Editing an antibody Fv against a Sel1 repeat protein

The target was a Sel1 repeat family protein from Bradyrhizobium rifense, possibly a single domain of it: MNNLGLLYMRGRCVERDYAAARRLFEQGAALNDDTALNSLGSMYNEAQGVPRNTRLARELFERSAALGYALAQQNLRDMRP

The starting Fv, with each chain numbered sequentially: VH: EVQLVESGGGLVKPGGSLKLSCTASGFTFSSYGMSWVRQTPEKRLEWVAFISHDGRWKYYPDTVKGRFTISRDNAENTLYLQMSSLKSEDTAIYYCARSEYFAFDYWGLGTTLTVSS VL: DIQMTQSPSSLSASLGGRVTITCKASQDVFIFFAWYQHKPGKGPRLLIHYISNLQPGIPSRFSGSGSGRDYSFSISNLEPEDVATYYCLQSVDDDSFGAGTKLELK

The two are predicted to dock like this:
């Protein structure tokens, strides 16, 4: 799920499709996949195929970090209140 | 058993102030974001405030922004809501709620605030 | 602001029956959608998160579905303890609830 979503985000071997990436990350997030939660958080934080929503991004990163994902912990530290 | 116990509700005149408290037990309080949610006399549920687990992030809807302040004391397992410039529209049962799953997974029984002349 | 239009506002159904409640959001809310049960004198109870995921201890006769802006909640095999008011919640932006549906048994 997450690796295919990342391919859609970068446009490698397929046309860039933020909607497809978002749907894949949503499927992973609903299964509590820490990398999918973080990837979905990054989409909202950077307005990739969705309106910018830093509050939702923070909550997605918090959930991912609580599952032990180190990149999400870093993303949270980089965010400003 | 997760328990959330609100206190501090009462009768206040318009323009007045009141501070609500919520004592948490049965879980690691400092690991969870917390919210206040109120039920109006019309039986509508309205989110009122959120605070992150470490207190870094606080959010409010426009209806209370500038008048309400959420805070927490993780050493005392206590959540607070400081309310000022109270209006009749603030009359409600106020619930302390734990944030999880992009929702509120545990709630207290509520404490009633009445704002009346 | 995301408006949640919940319908119906009230309904009456027979013991053992089935009911369906709907919520329509003014914007896409994706998976950030939940259902609550609320009985007088108690705090609300989270039934379903992420559209369709039952909370621990919630019977399988409760179900949720939907996507985008259109969401449904159903109770089958109605029991007396199901008499309550039910609310939907979105959490994409400033959390907001539907107006509630009061369920009564005939």
């Amino acid at each position: 799920m997450n690796n295919l979503g990342l391919l859609y985000m970068r446009g490698r071997c397929v046309e860039r499709d933020y909607a497809a990436a978002r749907r894949l990350f949503e499927q992973g997030a609903a299964l509590n996949d820490d990398t999918a939660l973080n990837s979905l958080g990054s989409m909202y934080n950077e307005a990739q195929g969705v309106p910018r929503n830093t509050r939702l991004a923070r909550e997605l990163f918090e959930r991912s970090a609580a599952l032990g994902y180190a990149l999400a912990q870093q993303n949270l530290r980089d965010m400003r209140p | 058993e997760v328990q959330l116990v609100e206190s501090g509700g009462g009768l206040v005149k318009p323009g007045g102030s009141l501070k609500l408290s919520c004592t948490a037990s049965g879980f690691t309080f400092s690991s969870y974001g917390m919210s206040w949610v109120r039920q109006t006399p019309e039986k509508r549920l309205e989110w009122v405030a959120f605070i992150s687990h470490d207190g870094r992030w606080k959010y409010y809807p426009d209806t209370v922004k500038g008048r309400f302040t959420i805070s927490r004391d993780n050493a005392e397992n206590t959540l607070y809501l400081q309310m000022s410039s109270l209006k009749s529209e603030d009359t409600a049962i106020y619930y302390c709620a734990r944030s999880e799953y992009f929702a509120f997974d545990y709630w207290g029984l509520g404490t009633t605030l009445t704002v009346s002349s | 602001d995301i408006q949640m239009t919940q319908s119906p506002s009230s309904l009456s159904a027979s013991l053992g029956g089935r009911v369906t409640i709907t919520c329509k959001a003014s914007q896409d809310v994706f998976i950030f959608f939940a259902w609550y049960q609320h009985k007088p004198g108690k705090g609300p109870r989270l039934l379903i998160h992420y559209i369709s995921n039952l909370q621990p201890g919630i019977p399988s006769r409760f179900s949720g579905s939907g996507s985008g802006r259109d969401y449904s909640f159903s109770i089958s095999n109605l029991e007396p303890e199901d008499v309550a008011t039910y609310y939907c919640l979105q959490s994409v932006d400033d959390d907001s609830f539907g107006a509630g549906t009061k369920l009564e048994l005939k």

All the structures and binding outcomes here were computed by a prediction model, and none was measured.

1. The edit was F to L at light-chain position 30, in CDR-L1. Predicted binding went sharply downward. F30 had lain against the target's helical R22 and E26, and with leucine the Fv could no longer be placed reliably. A flat ring probably covers the long stems of those charged side chains better than a small branched group does. The starting design remained the parent sequence.

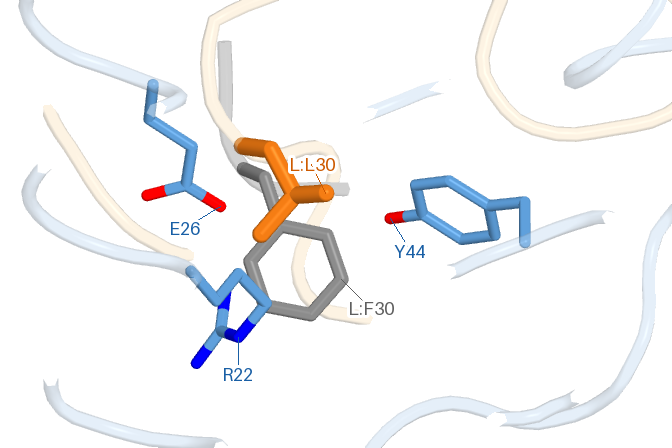
Light-chain F to L at position 30, with the old side chain gray, the new one orange, and target R22, E26 and Y44 blue. Dashes in these pictures mark polar contacts in a single prediction; only those that persist from model to model count as bonds in the text.

2. This variant combined W to T at heavy-chain position 57, F to W at heavy-chain position 102, and F to N at light-chain position 30. It was predicted to be strongly affinity-lowering and was dropped. Heavy-chain W57, in CDR-H2, had covered target R58 and the tail from M79 to P81, while F102, in CDR-H3, had rested on target L56, E59 and L60. No dependable complex emerged. With two rings removed, including the one at light-chain 30, and another enlarged, the blame could not be divided.

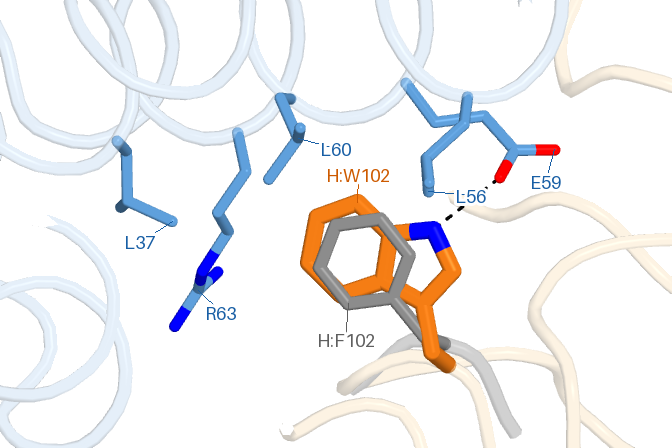
Heavy-chain F to W at position 102, with target L37, L56, E59, L60 and R63.

3. The edit was R to E at heavy-chain position 56, in CDR-H2. Against the parent sequence, the variant bound tighter in the model. The arginine had hydrogen-bonded to the backbone of target M79, whereas the glutamate formed a salt bridge with target R80, in the terminal loop. Replacing a like charge with an opposite one beside that arginine plausibly outweighed the loss of heavy-chain F50's contact with target R58. This became the parent sequence.

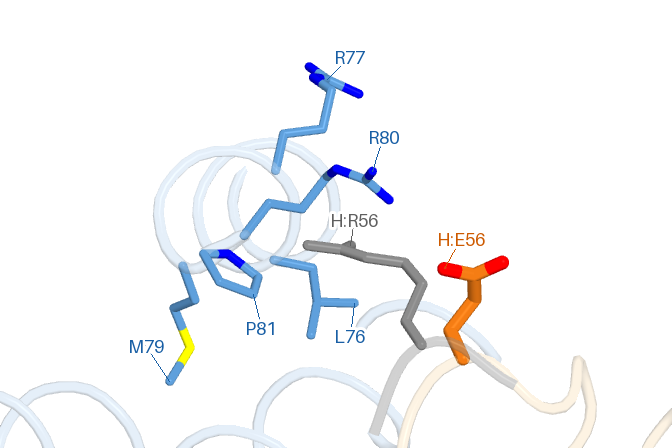
Heavy-chain R to E at position 56, with target L76, R77, M79, R80 and P81.

4. With V to L at light-chain position 92, in CDR-L3, the Fv was expected to bind less avidly. Leucine kept the backbone hydrogen bond that valine had made to target N53 and also reached target Y44. The contacts therefore did not explain the decline, and an added contact was no guarantee of a better design. Valine stayed.

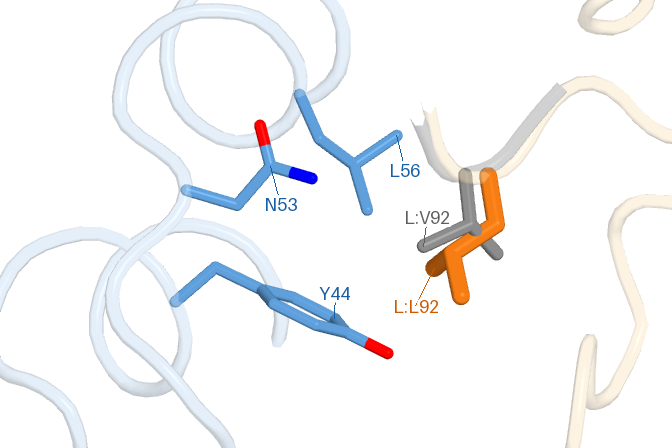
Light-chain V to L at position 92, with target Y44, N53 and L56.

5. The edits were W to Q at heavy-chain position 57, V to A at light-chain position 92, and D to W at light-chain position 94. Computed binding fell steeply, and the variant was set aside. In the parent sequence, heavy-chain W57 lay on target R58 and P81, light-chain V92 bonded through its backbone to target N53, and light-chain D94, in CDR-L3, paired with target R55. The variant's orientation was uncertain. Losing either the ring or the acid could have mattered, but neither was isolated.

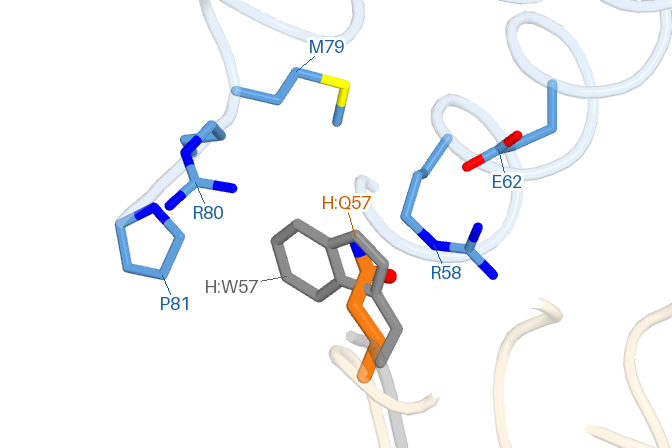
Heavy-chain W to Q at position 57, laid onto the earlier design's pose, with target R58, E62, M79, R80 and P81.

6. Two heavy-chain edits came together, H to E at position 53, in CDR-H2, and F to M at position 102. The pair was modelled as affinity-lowering and was not kept. H53 had only grazed target E62; glutamate pressed against it and made a backbone hydrogen bond, but brought two negative charges close. Methionine retained the phenylalanine's contacts with target L56, E59 and L60. Nearby, heavy-chain F50 picked up target R55 and E59, and heavy-chain S52 picked up target R58. However, the hydrogen bond from heavy-chain Y59 to target R58 disappeared, as did the salt bridge from light-chain D94 to target R55. The new packing seemed a poor exchange for those polar links.

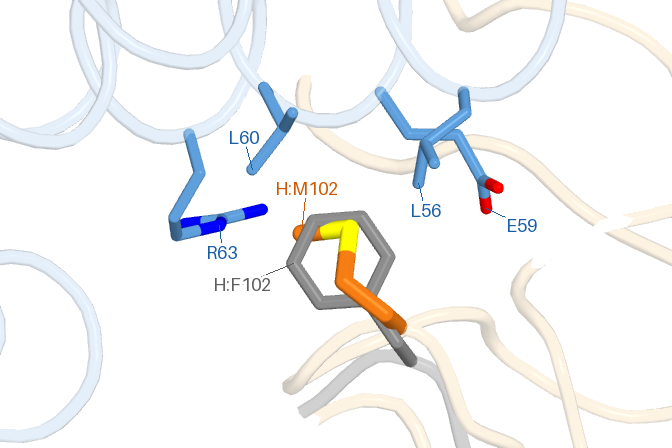
Heavy-chain F to M at position 102, with target L56, E59, L60 and R63.

7. The edits were F to V at heavy-chain position 102, and I to S at position 31 and F to I at position 32 of the light chain, both in CDR-L1. Predicted binding was far weaker than for the parent sequence, which stood. The two phenylalanines had shared target L56 and L60, with light-chain F32 also reaching target Y44, and light-chain I31 had leaned on target E26. The model found no convincing arrangement. Shrinking all three side chains probably left too little to cover this hydrophobic patch and its edge.

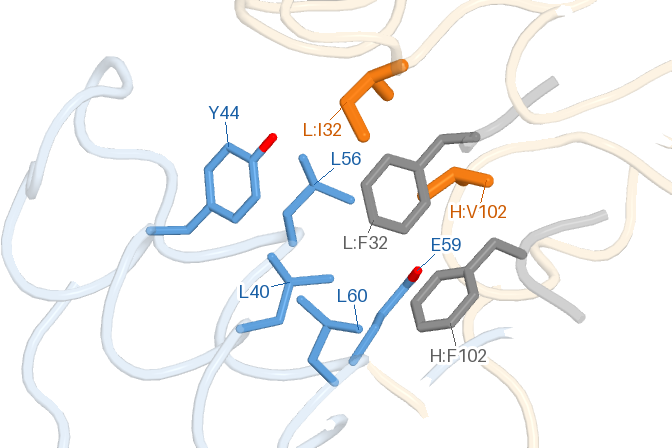
Light-chain F to I at position 32 and heavy-chain F to V at position 102, with target L40, Y44, L56, E59 and L60.

8. With Y to T at heavy-chain position 59, in CDR-H2, the Fv was predicted to bind much less avidly. The tyrosine had done two jobs, lying against target R55 and hydrogen-bonding to target R58, both on one helix. Threonine also carries a hydroxyl, but is presumably too short to do either, and the docking became unreliable. The edit was discarded.

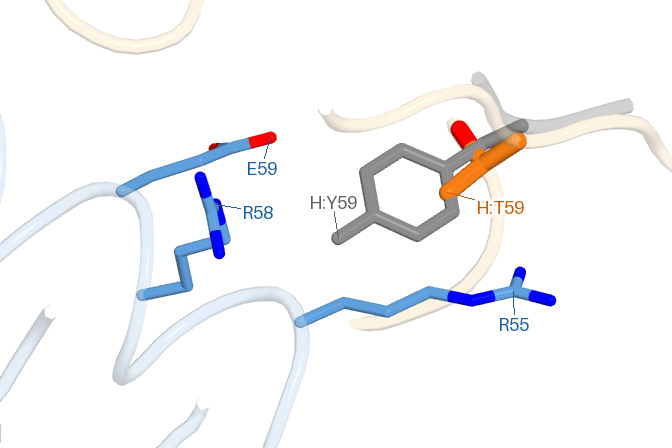
Heavy-chain Y to T at position 59, with target R55, R58 and E59.

9. The edit was H to L at heavy-chain position 53. The predicted direction was steeply downward, so histidine stayed. Leucine turned a glancing contact with target E62 into real packing. Heavy-chain F50 again gained target R55 and E59, and heavy-chain D54 paired with target R58. As in variant 6, though, heavy-chain Y59 and light-chain D94 lost their polar bonds to the target's arginines, and light-chain N53 also lost a hydrogen bond to the backbone of target A30. Seeing a similar rearrangement with an acidic and a neutral residue suggested that pressing on E62, whatever the charge, shifted the interface unfavorably.

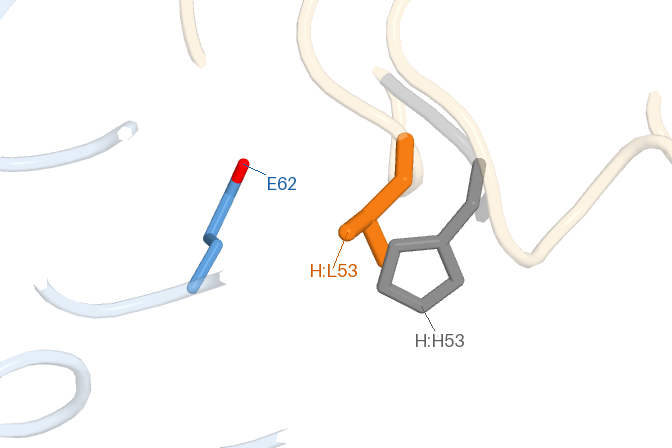
Heavy-chain H to L at position 53, with target E62.

10. The variant with W to K at heavy-chain position 57 was computed to be severely affinity-lowering and was abandoned. Tryptophan had offered a broad face to target R58 and P81, and with lysine no trustworthy binding mode remained. Lysine both removed the ring and added a positive charge near an arginine. Since the threonine and glutamine variants had also fared badly, albeit alongside other edits, the missing ring was the likelier common cause.

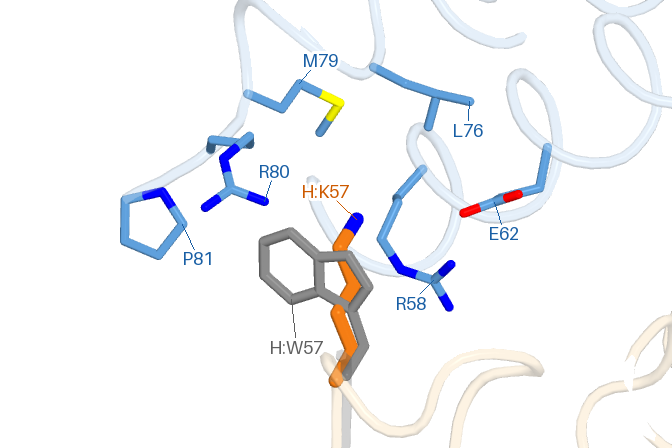
Heavy-chain W to K at position 57, laid onto the earlier design's pose, with target R58, E62, L76, M79, R80 and P81.

11. Two light-chain edits reappeared together, F to I at position 32 and D to W at position 94. In the prediction, this variant bound far more weakly than the parent sequence, which was retained. It gave up the ring that had covered target Y44, L56 and L60 and the acid that had paired with target R55, and its placement was left unresolved. Each edit had already featured in a poor variant, but neither was tested alone.

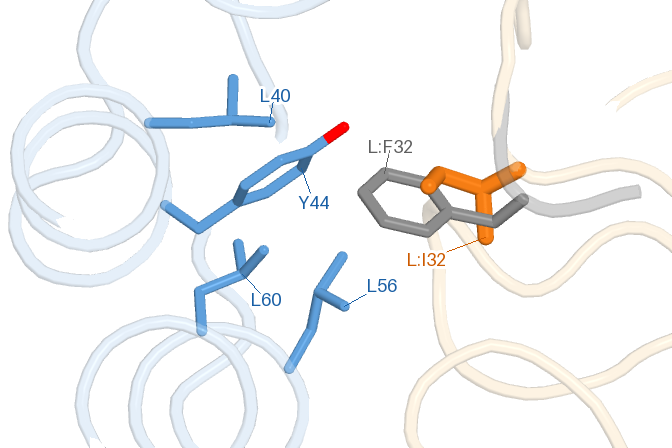
Light-chain F to I at position 32, with target L40, Y44, L56 and L60.

12. With W to Y at heavy-chain position 57 and F to W at light-chain position 32, the Fv was expected to bind more avidly. Heavy-chain Y57 kept a ring against target R58 while letting go of P81. Light-chain W32 held target Y44, L56 and L60, extended to L40, and added a hydrogen bond to Y44. Light-chain F30 also gained target P51, although light-chain N53 lost its bond to the backbone of target A30. The indole, with its wider surface and NH donor, was the more obvious source of the gain, but the edits were not separated. Both entered the parent sequence.

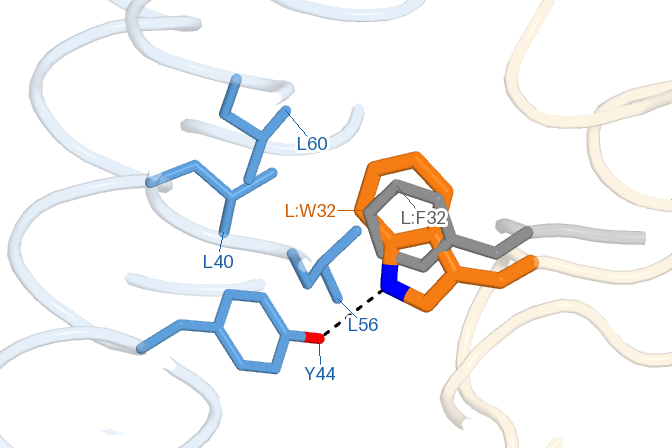
Light-chain F to W at position 32, with target L40, Y44, L56 and L60.

13. The edits were Y to K at heavy-chain position 57 and Y to W at light-chain position 50, in CDR-L2. Modelled binding dropped a long way, and neither was carried forward. The two tyrosines had rested on target R58 and A30, respectively, and without them the model could not settle on a complex. Lysine at heavy-chain 57 had been very damaging on its own, so little could be learned about tryptophan at light-chain 50.

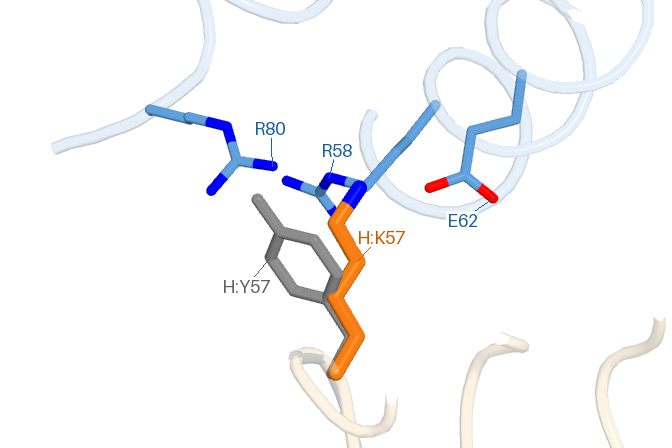
Heavy-chain Y to K at position 57, laid onto the earlier design's pose, with target R58, E62 and R80.

14. The variant with Y to Q at heavy-chain position 59 was predicted to be heavily affinity-lowering, and tyrosine was kept. Glutamine still lay against target R55 but lost the hydrogen bond to target R58. Heavy-chain Y57 and light-chain D95 gained contacts with R55, while heavy-chain E56 lost its salt bridge to target R80 and light-chain F30 left target P51. Taken with the threonine result, this suggested that tyrosine's length and rigidity were needed to engage both R55 and R58.

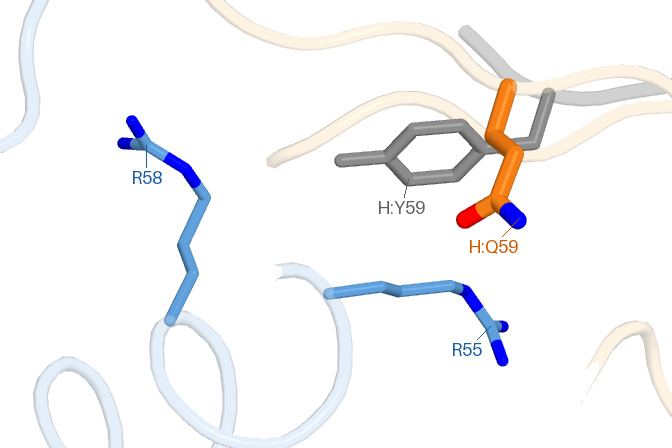
Heavy-chain Y to Q at position 59, with target R55 and R58.

15. The edit was F to Y at light-chain position 30. The variant and the parent sequence bound about equally in the model. Phenylalanine by now touched target R22 and the loop residues V50 and P51, and tyrosine kept R22 and V50. Unlike leucine, it preserved the ring, but its hydroxyl brought no evident benefit. The parent sequence was unchanged.

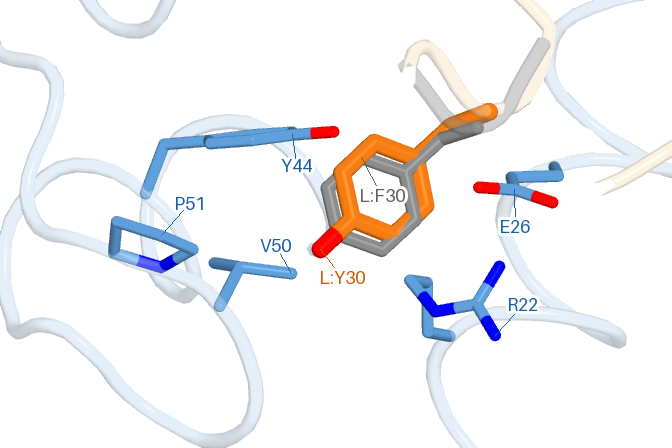
Light-chain F to Y at position 30, with target R22, E26, Y44, V50 and P51.

16. With three light-chain edits, F to Y at position 30, N to I at position 53 in CDR-L2, and D to N at position 93 in CDR-L3, the Fv was predicted to bind more avidly. Y30 behaved as before. Position 53 only brushed target A30, and position 93 only brushed target R55, both before and after, so the contacts offered no explanation. Because Y30 alone had been neutral, the gain presumably involved one or both of the peripheral edits. All three joined the parent sequence.

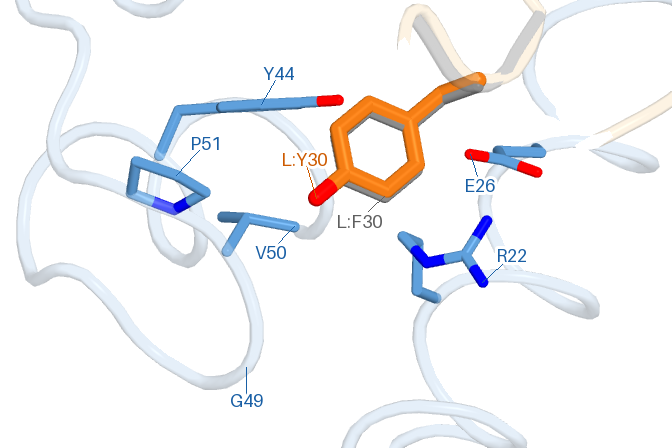
Light-chain F to Y at position 30, with target R22, E26, Y44, G49, V50 and P51.

17. The edits were Y to R at heavy-chain position 59, Y to F at light-chain position 30, and N to S at light-chain position 93. Predicted binding moved sharply downward, and the parent sequence stood. Heavy-chain R59 formed a salt bridge with target E59, but lost the bond to target R58 and put its positive charge against target R55. R55 in turn lost its salt bridge with light-chain D94 and bonded instead to the backbone of light-chain S91 and V92. Light-chain F30 regained target P51, and S93 remained marginal. The arginine was the main suspect, given the other losses at heavy-chain 59, though it was not isolated.

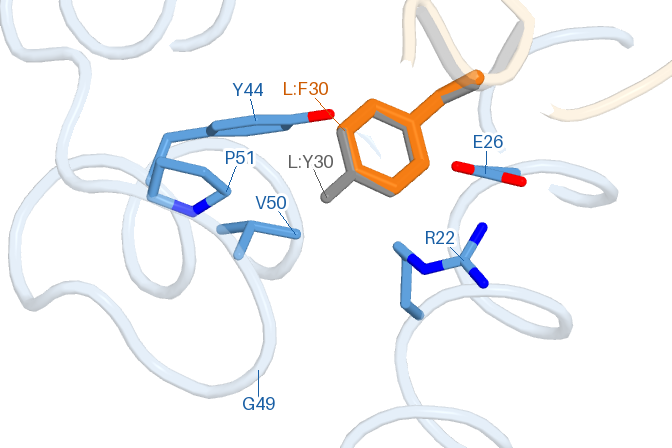
Light-chain Y to F at position 30, with target R22, E26, Y44, G49, V50 and P51.

The best design was variant 16, predicted to bind far better than the start and with a confidently modelled interface. It carried heavy-chain E56 and Y57 and light-chain Y30, W32, I53 and N93: VH: EVQLVESGGGLVKPGGSLKLSCTASGFTFSSYGMSWVRQTPEKRLEWVAFISHDGEYKYYPDTVKGRFTISRDNAENTLYLQMSSLKSEDTAIYYCARSEYFAFDYWGLGTTLTVSS VL: DIQMTQSPSSLSASLGGRVTITCKASQDVYIWFAWYQHKPGKGPRLLIHYISILQPGIPSRFSGSGSGRDYSFSISNLEPEDVATYYCLQSVNDDSFGAGTKLELK

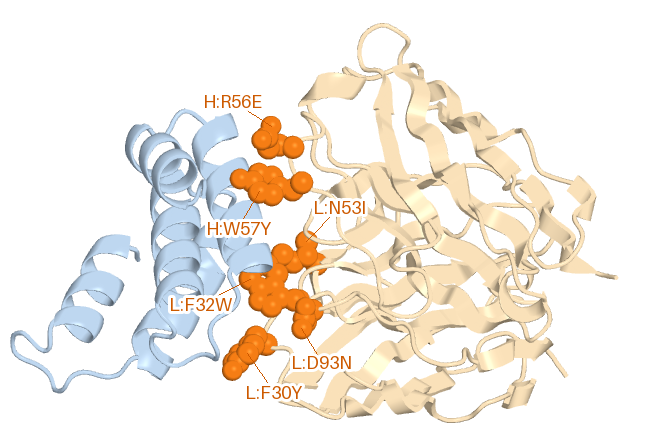
The final complex, with the target pale blue, the Fv pale orange, and the side chains that differ from the start as orange spheres.

For this target, the predictions favored large hydrophobic side chains over the helical patch of L40, Y44, L56 and L60, supplied by light-chain W32, which also hydrogen-bonded to Y44, and heavy-chain F102. They favored aromatic rings against the target's arginines: F or Y at light-chain 30 for R22, Y or W at heavy-chain 57 for R58, and specifically Y at heavy-chain 59 for R55 and R58.

Acids completed the pattern, with light-chain D94 pairing with target R55 and heavy-chain E100 with target R63, although E100 was never varied. Glutamate was also preferred to arginine at heavy-chain 56, near target R80, though that salt bridge was not among the final model's main contacts. At the rim, light-chain I31, Y50 and V92 met target E26, A30 and N53, respectively.

The predictions argued against trading the aromatic rings for small or flexible side chains, placing positive charges beside target R55 or R58, enlarging light-chain V92 to leucine, and pressing on target E62 from heavy-chain 53.